# Nanobody changes at the surface of a fungal yippee-like protein

The surface that this nanobody covers on its target, a fungal yippee-like protein, is made of β-strands and neighbouring loops. It mixes charged and polar side chains with exposed hydrophobic ones.

Target sequence: MGFKRREYLNGSRIFGCARCGTHLTTIDSMVSRQFNGQHGRAYLFNTVVNIECGEPSDRTMTTGLHTVRDIQCVKCGIILGWKYDRAYEESQQYKEGKFILERNLLKDVEP

Starting nanobody sequence: QVQLQESGGGLVQAGGSLRLSCAASGRRVSIYAMGWYRQAPGKEREFVATIGVLDDTEYADSVKGRFTISRDNAKNTVYLQMNSLKPEDTAVYYCAAMGPGGGAFGRPDEEAYGYWGQGTQVTVSS

Backbone model:
Amino acid sequence: MGFKRREYLNGSRIFGCARCGTHLTTIDSMVSRQFNGQHGRAYLFNTVVNIECGEPSDRTMTTGLHTVRDIQCVKCGIILGWKYDRAYEESQQYKEGKFILERNLLKDVEP
Amino acid sequence: QVQLQESGGGLVQAGGSLRLSCAASGRRVSIYAMGWYRQAPGKEREFVATIGVLDDTEYADSVKGRFTISRDNAKNTVYLQMNSLKPEDTAVYYCAAMGPGGGAFGRPDEEAYGYWGQGTQVTVSS
Repeated sequence: MGFKRREYLNGSRIFGCARCGTHLTTIDSMVSRQFNGQHGRAYLFNTVVNIECGEPSDRTMTTGLHTVRDIQCVKCGIILGWKYDRAYEESQQYKEGKFILERNLLKDVEP
Repeated sequence: QVQLQESGGGLVQAGGSLRLSCAASGRRVSIYAMGWYRQAPGKEREFVATIGVLDDTEYADSVKGRFTISRDNAKNTVYLQMNSLKPEDTAVYYCAAMGPGGGAFGRPDEEAYGYWGQGTQVTVSS
């Protein structure tokens, strides 16, 4: 597993884009299931593939200021979540370089 | 970045109908959770309707059954069909798209929207 893979993932559980099934990440890459936004639940992952990142943007979140960029499925183009480029609060810096995928935009896909 | 422009507002009698349009450029409406908000003079902006990237919809209680949000991907446009209009629906109506870090699903908080139109006035007379 890694960035820049545009084909298949391997592993016991693979998550794909809910609209088109494109492989995105695996259960082994999951850091946390406890990312809940006011708009839905999300998971934090170490690595996500088959995505394109948008431009960085600063956002004030409940946990402080962050620099984030949208991530889109490379096949169907929907926004899937975001990548944390920077967290300005020290307690939040473990997120840097990691990806949020919205739970309802993920589905289990066959290996 | 996406640019949004609302149209279709105007003066209408109570009980009448209007269809608002939100034309997008620069990016496709199909990739965002999109929403409508409204603001009457002297009041806070309030949620009206949203449509997620999987075409899931949500409505404020005050408009359920009367308003319908929809998306036309070929025209890159989001609509708000407003029926059975009441004087309390008088407001400036804003189209919005989710900004970075805001999410793409569910009923969003107003602060989650990062891209906003300039608004269109709807006035419902008695």

All structures and outcomes described here are computed predictions, plausible but untested by experiment. Numbering is sequential along each chain and follows no antibody scheme. Every change is made in the binder, within its recognition loops CDR1, CDR2 and CDR3. Each trial is built on and compared with the best design so far, called the reference.

## CDR3 and the neighbouring loops

Trial 1 combines G101W, A104T and D109S in CDR3. G101 grazes target M61, V68, D70 and W82, the backbone of A104 hydrogen-bonds to target E102, and D109 rests against target Q38. The variant ranks worse than the starting design and has no reliable placement on the target. Tryptophan may be too large for the glycine site, although its effect is not isolated.

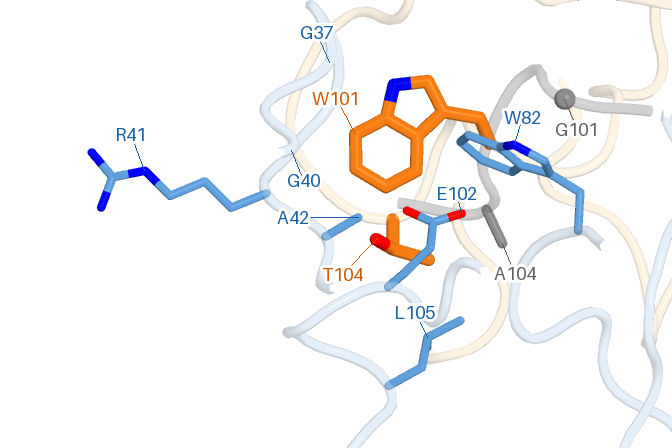
G101W and A104T overlaid on the reference pose near target W82, E102 and L105, with old side chains gray, new ones orange and target residues blue. Here and below, any dashes link polar atoms that lie close in one sampled model; some don't hold up in repeat predictions, and the text doesn't count them.

Trial 2 makes I31R, M98E and A104L. In CDR1, I31 lies against target G77 and I79 and shares a main-chain hydrogen bond with the latter. M98 brushes target H39, while A104 bonds to target E102. Together the changes are expected to hurt. The modelled complex is too uncertain to show which is responsible.

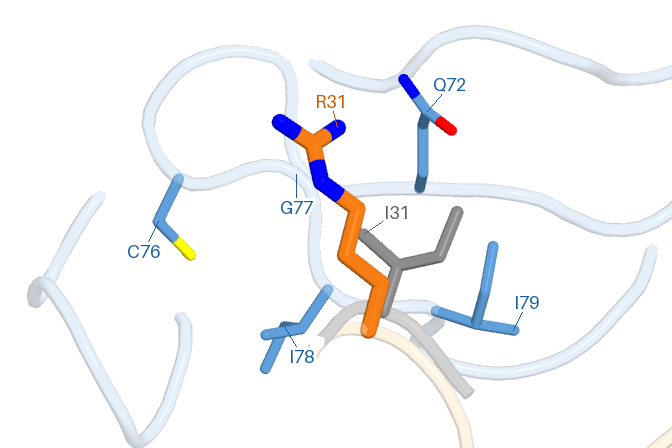
I31R beside target Q72, G77, I78 and I79.

Trial 3 introduces L54V, P100T and G101K. L54 of CDR2 contacts target L105. P100, next to the lightly engaged G101, sits against target S57 and D70 and bonds through its backbone to target R59. The variant underperforms in silico, with no dependable pose. Losing proline's rigidity is one possible cause.

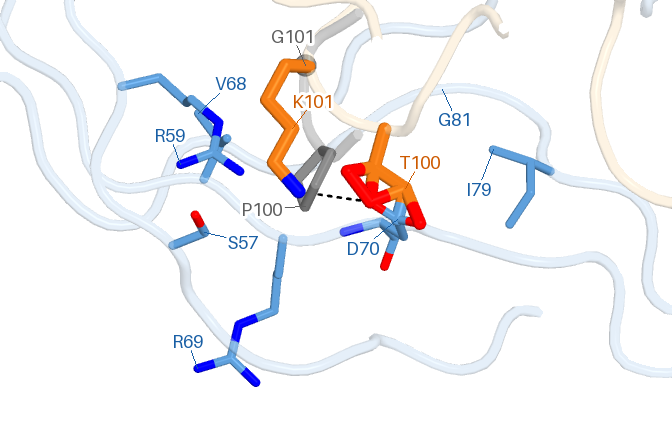
P100T and G101K near target S57, R59, V68 and D70.

Trial 4 alters the far end of CDR3 with P108L, E111V and A112W. P108 leans on target H39, and the E111 backbone bonds to target R59, which A112 only skims. This combination ranks worse. Its contacts cannot be assigned with confidence, so the cause remains open.

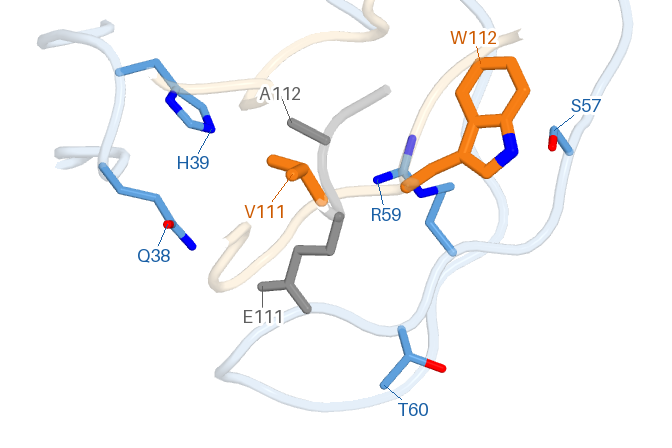
E111V and A112W superimposed on the reference pose, with target Q38, H39 and R59.

In trial 5, the single change L54E replaces the leucine that meets target L105. It is expected to hurt, and the binder's position becomes uncertain. A carboxylate is probably a poor partner for the target's leucine, since burying a charge costs favourable interactions with water.

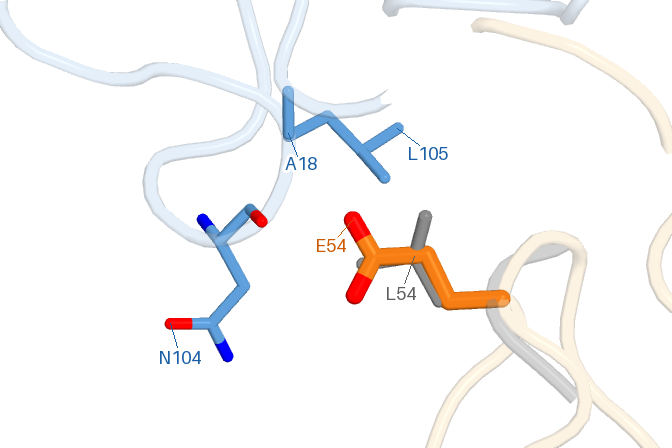
L54E placed on the reference pose beside target A18, N104 and L105.

## CDR1 and the centre of CDR3

Trial 6 joins R27G, I31V and G103E. R27 hydrogen-bonds to target Q72, I31 contacts target G77 and I79, and G103 lightly touches target W82 and E102. The design underperforms in silico and lacks a well-defined pose. The new glutamate might repel target E102, though the CDR1 changes could also contribute.

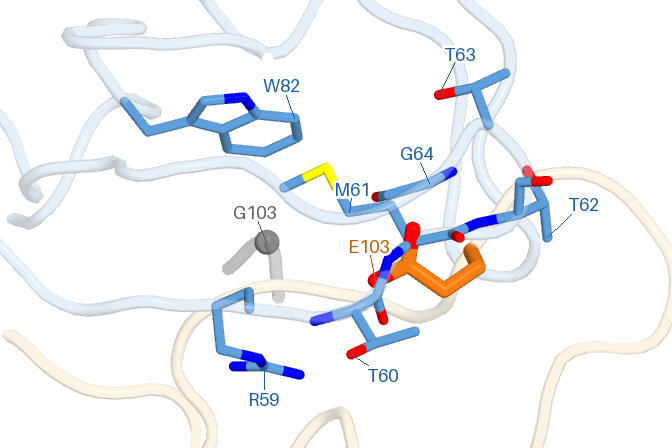
G103E overlaid on the reference pose near target R59, M61 and W82.

Trial 7 tests G101M, G102S and R107Q. All three original residues make only glancing contact: G101 around target V68 and W82, G102 with target H39 and R59, and R107 with target Q38 and H39. The variant ranks worse, so the starting design remains the reference. No trustworthy pose emerges, perhaps because the loop needs backbone angles that glycine adopts most easily.

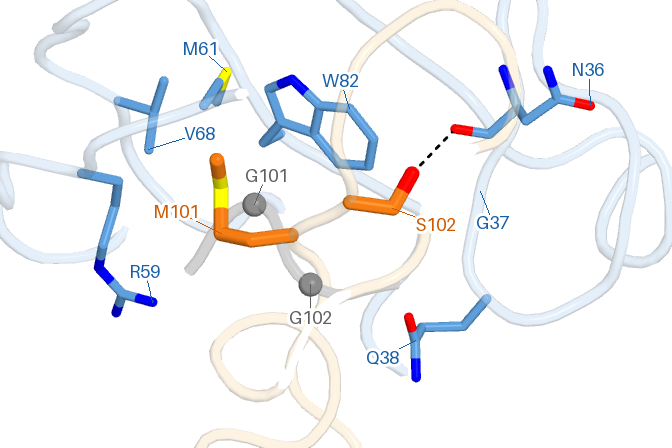
G101M and G102S with target Q38, R59, M61, V68 and W82.

Trial 8 makes I31N alone, exchanging the isoleucine against target G77 and I79 for a polar residue of similar size. It outperforms the starting design in silico and becomes the reference. N31 keeps the main-chain bond to target I79, nestles against target G77 and I78, and adds hydrogen bonds to target R19 and the backbone of target G77. Nearby, the binder's S30 backbone gains a bond to target R19, and Y32 replaces R27 as the partner of target Q72. The likely advantage is that a short amide, able both to donate and to accept hydrogen bonds, satisfies polar groups that isoleucine's side chain cannot.

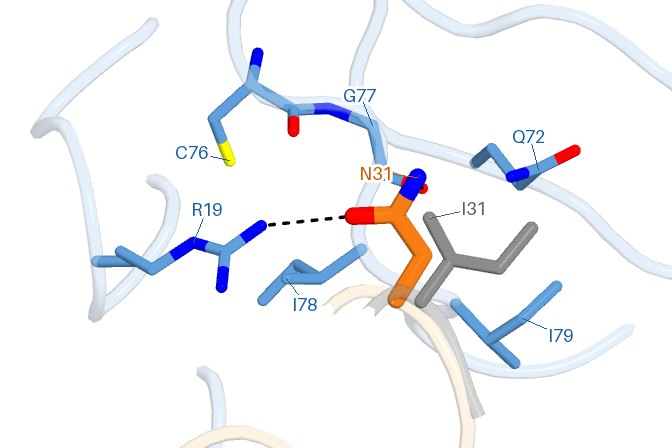
I31N among target R19, Q72, G77, I78 and I79.

## The strand face and the patch beneath CDR2

Trial 9 applies G101K by itself. In the reference, which now carries N31, the G101 backbone hydrogen-bonds to target D70. The change is expected to hurt greatly, and no reliable complex is predicted. Although lysine could in principle pair with that aspartate, the position seems to need glycine's small size or backbone freedom more than a complementary charge.

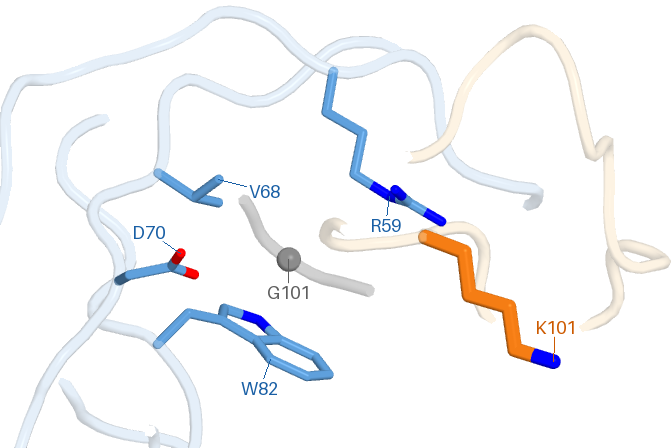
G101K superimposed on the reference pose near target R59, V68, D70 and W82.

Trial 10 pairs V53T with G101D. V53 of CDR2 sits against target I78 and L105, and G101 bonds to target D70. The pair ranks far worse, leaving the pose unresolved. Threonine would bring a hydroxyl to a hydrophobic patch, and aspartate would crowd a like-charged target residue; either could account for the loss.

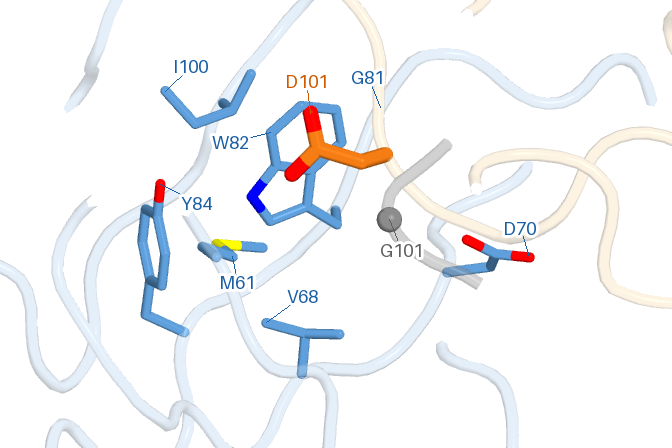
G101D placed on the reference pose with target M61, V68, D70 and W82.

Trial 11 comprises Y32R, G101L and A112N. Y32 bonds to target Q72 and lies against target I79, G101 engages target D70, and A112 grazes target R59. This design underperforms by a wide margin in silico and cannot be placed with confidence. Plausible causes include removing the aromatic ring and adding bulk at position 101.

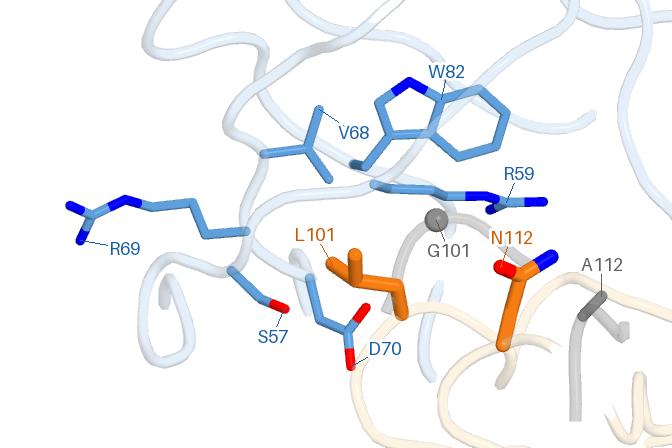
G101L and A112N near target S57, R59, D70 and W82.

In trial 12, V53L alone lengthens the side chain that contacts target I78 and L105. The result ranks far worse, with no dependable binding geometry. Hydrophobic character is retained, so shape is the likely issue: compact, β-branched valine may fit where leucine does not.

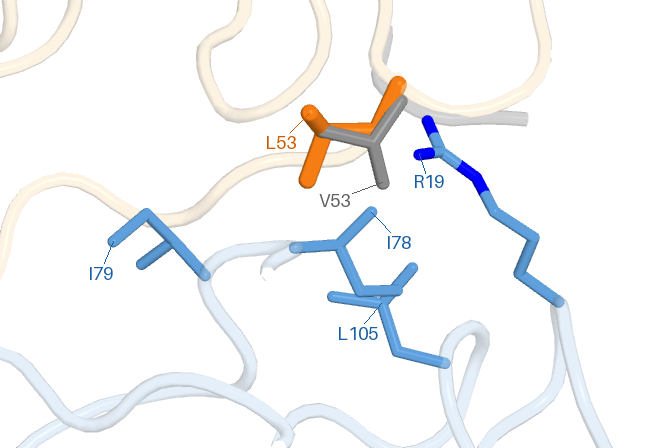
V53L beside target R19, I78, I79 and L105.

## CDR1 near target R19 and CDR3 near target E102

Trial 13 combines N31R and D109S. N31 hydrogen-bonds to target R19, G77 and I79, whereas D109 has no persistent contact in this reference. The changes are expected to hurt considerably, and the pose is uncertain. Arginine is the likelier cause, since it removes the amide and brings a positive charge near target R19, but it is not tested alone.

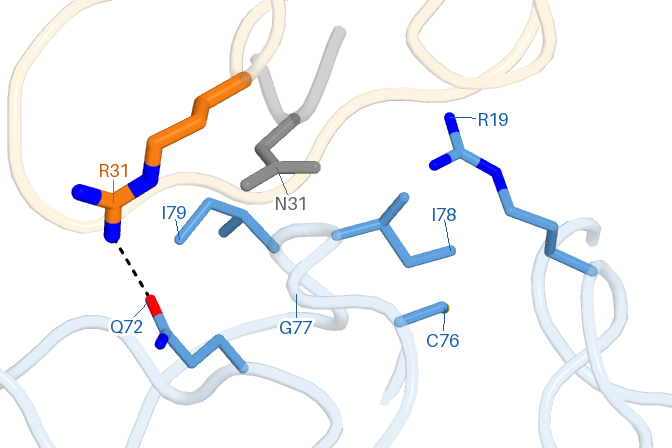
N31R with target R19, Q72, G77 and I79.

Trial 14 makes N31L, P100T and G101Y. N31 holds its polar contacts around target R19 and G77, P100 meets target S57, R59 and D70, and G101 also bonds to that aspartate. In silico, the variant underperforms badly and has no credible placement. Leucine cannot form asparagine's side-chain hydrogen bonds, and the other changes may distort CDR3.

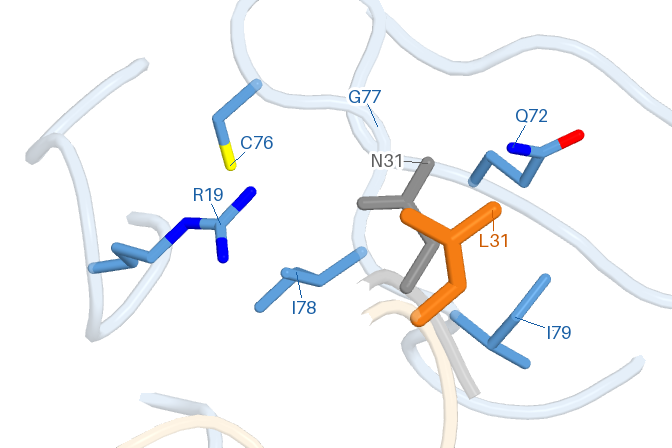
N31L near target R19, G77, I78 and I79.

Trial 15 introduces S30D, P100Y and G102A. The S30 backbone bonds to target R19. P100 rests on target S57 and D70 and bonds to target R59, which G102 brushes. The set ranks far worse. No reliable contacts are available to explain this, though larger residues on either side of G101 might disturb its approach to the strands.

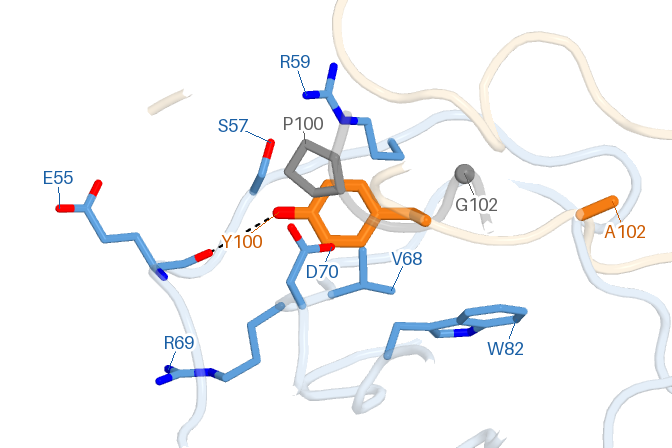
P100Y and G102A beside target S57, R59, D70 and W82.

Trial 16 tests G101A, F105V and R107Y. G101 bonds to target D70, F105 lies against target N104 with its backbone bonded to target E102, and R107 has no steady partner. These changes are expected to hurt substantially, and the reference still carries only I31N. The pose is poorly defined. Even a methyl group may be unwelcome at position 101, but the accompanying changes prevent a firm conclusion.

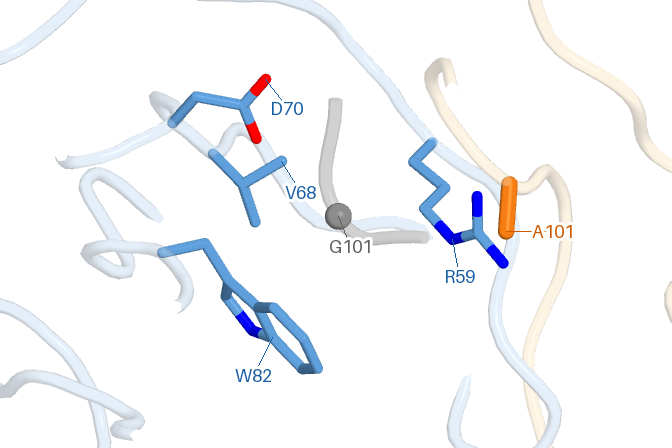
G101A overlaid on the reference pose with target R59, V68, D70 and W82.

Trial 17 brings together S30D, A104G and R107G. S30 bonds through its backbone to target R19, A104 touches target I79 and makes a backbone bond to target E102, and R107 lacks a lasting contact. The variant ranks better, and all three changes pass into the reference. D30 keeps the backbone bond and adds a salt bridge to target R19. G104 retains the bond to target E102, G107 skims target Q38 and H39, and the G101 backbone gains a bond to target R59. The benefit may come from the charge pair, from a more pliable CDR3 settling against the surface, or from both.

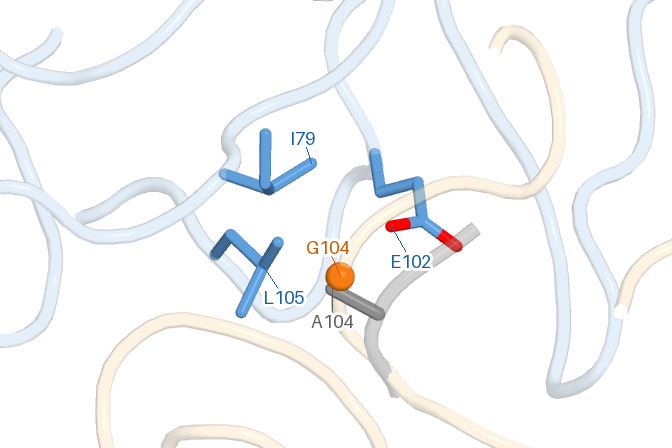
A104G near target I79, E102 and L105.

Trial 18 couples the reversion D30S with F105G. D30 forms the salt bridge to target R19, while F105 contacts target H39, N104 and L105 and bonds through its backbone to target E102. The design outperforms the reference in silico, and both changes are kept. S30 loses the salt bridge but preserves the backbone bond, and the G105 backbone now bonds to target H39 as well as E102. The salt bridge thus appears dispensable here. Removing the phenyl ring may let the main chain lie closer to the target, although neither change is isolated.

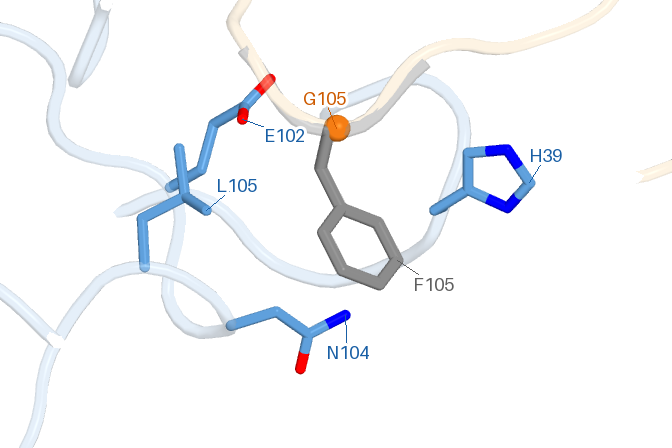
F105G among target H39, E102, N104 and L105.

## The interface as a whole

The design from trial 18 is the best overall. It ranks far better than the start, its interface is predicted with confidence, and it carries I31N, A104G, F105G and R107G.

Final nanobody sequence: QVQLQESGGGLVQAGGSLRLSCAASGRRVSNYAMGWYRQAPGKEREFVATIGVLDDTEYADSVKGRFTISRDNAKNTVYLQMNSLKPEDTAVYYCAAMGPGGGGGGGPDEEAYGYWGQGTQVTVSS

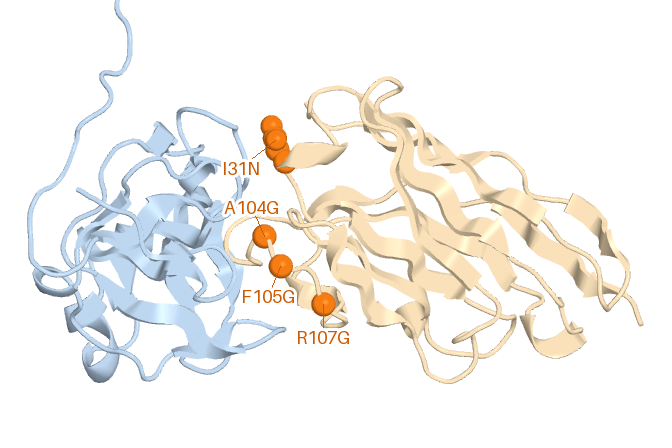
The whole final complex, with the target pale blue, the binder pale orange and side chains that differ from the start shown as orange spheres.

In CDR1, the predictions favour a short polar amide at position 31, the only improvement traced to a single change. N31 bonds to target R19, fits against target G77 and I78, and pairs its backbone with target I79. It is flanked by the S30 backbone at target R19 and by Y32 at target Q72 and I79. In CDR2, they favour hydrophobic side chains of matching shape: valine at 53 against target I78 and L105, and leucine at 54 against target A18, R19 and L105.

In CDR3, the modelled interface relies mostly on the main chain. P100 rests on target S57 and leads into an unbroken glycine stretch from 101 to 107. Backbone hydrogen bonds link G101 to target R59 and D70, G104 and G105 to target E102, G105 and G106 to target H39, and D109 to target Q38.

The predictions argue most directly against glutamate at 54, leucine at 53 and lysine at 101. Every other replacement of G101, and each replacement of P100, also belongs to a lower-ranking design, though always alongside further changes. Overall, they favour a binder that offers this target an amide near its R19, closely fitting aliphatic groups at its I78 and L105, and a glycine-rich loop whose backbone can reach its polar side chains.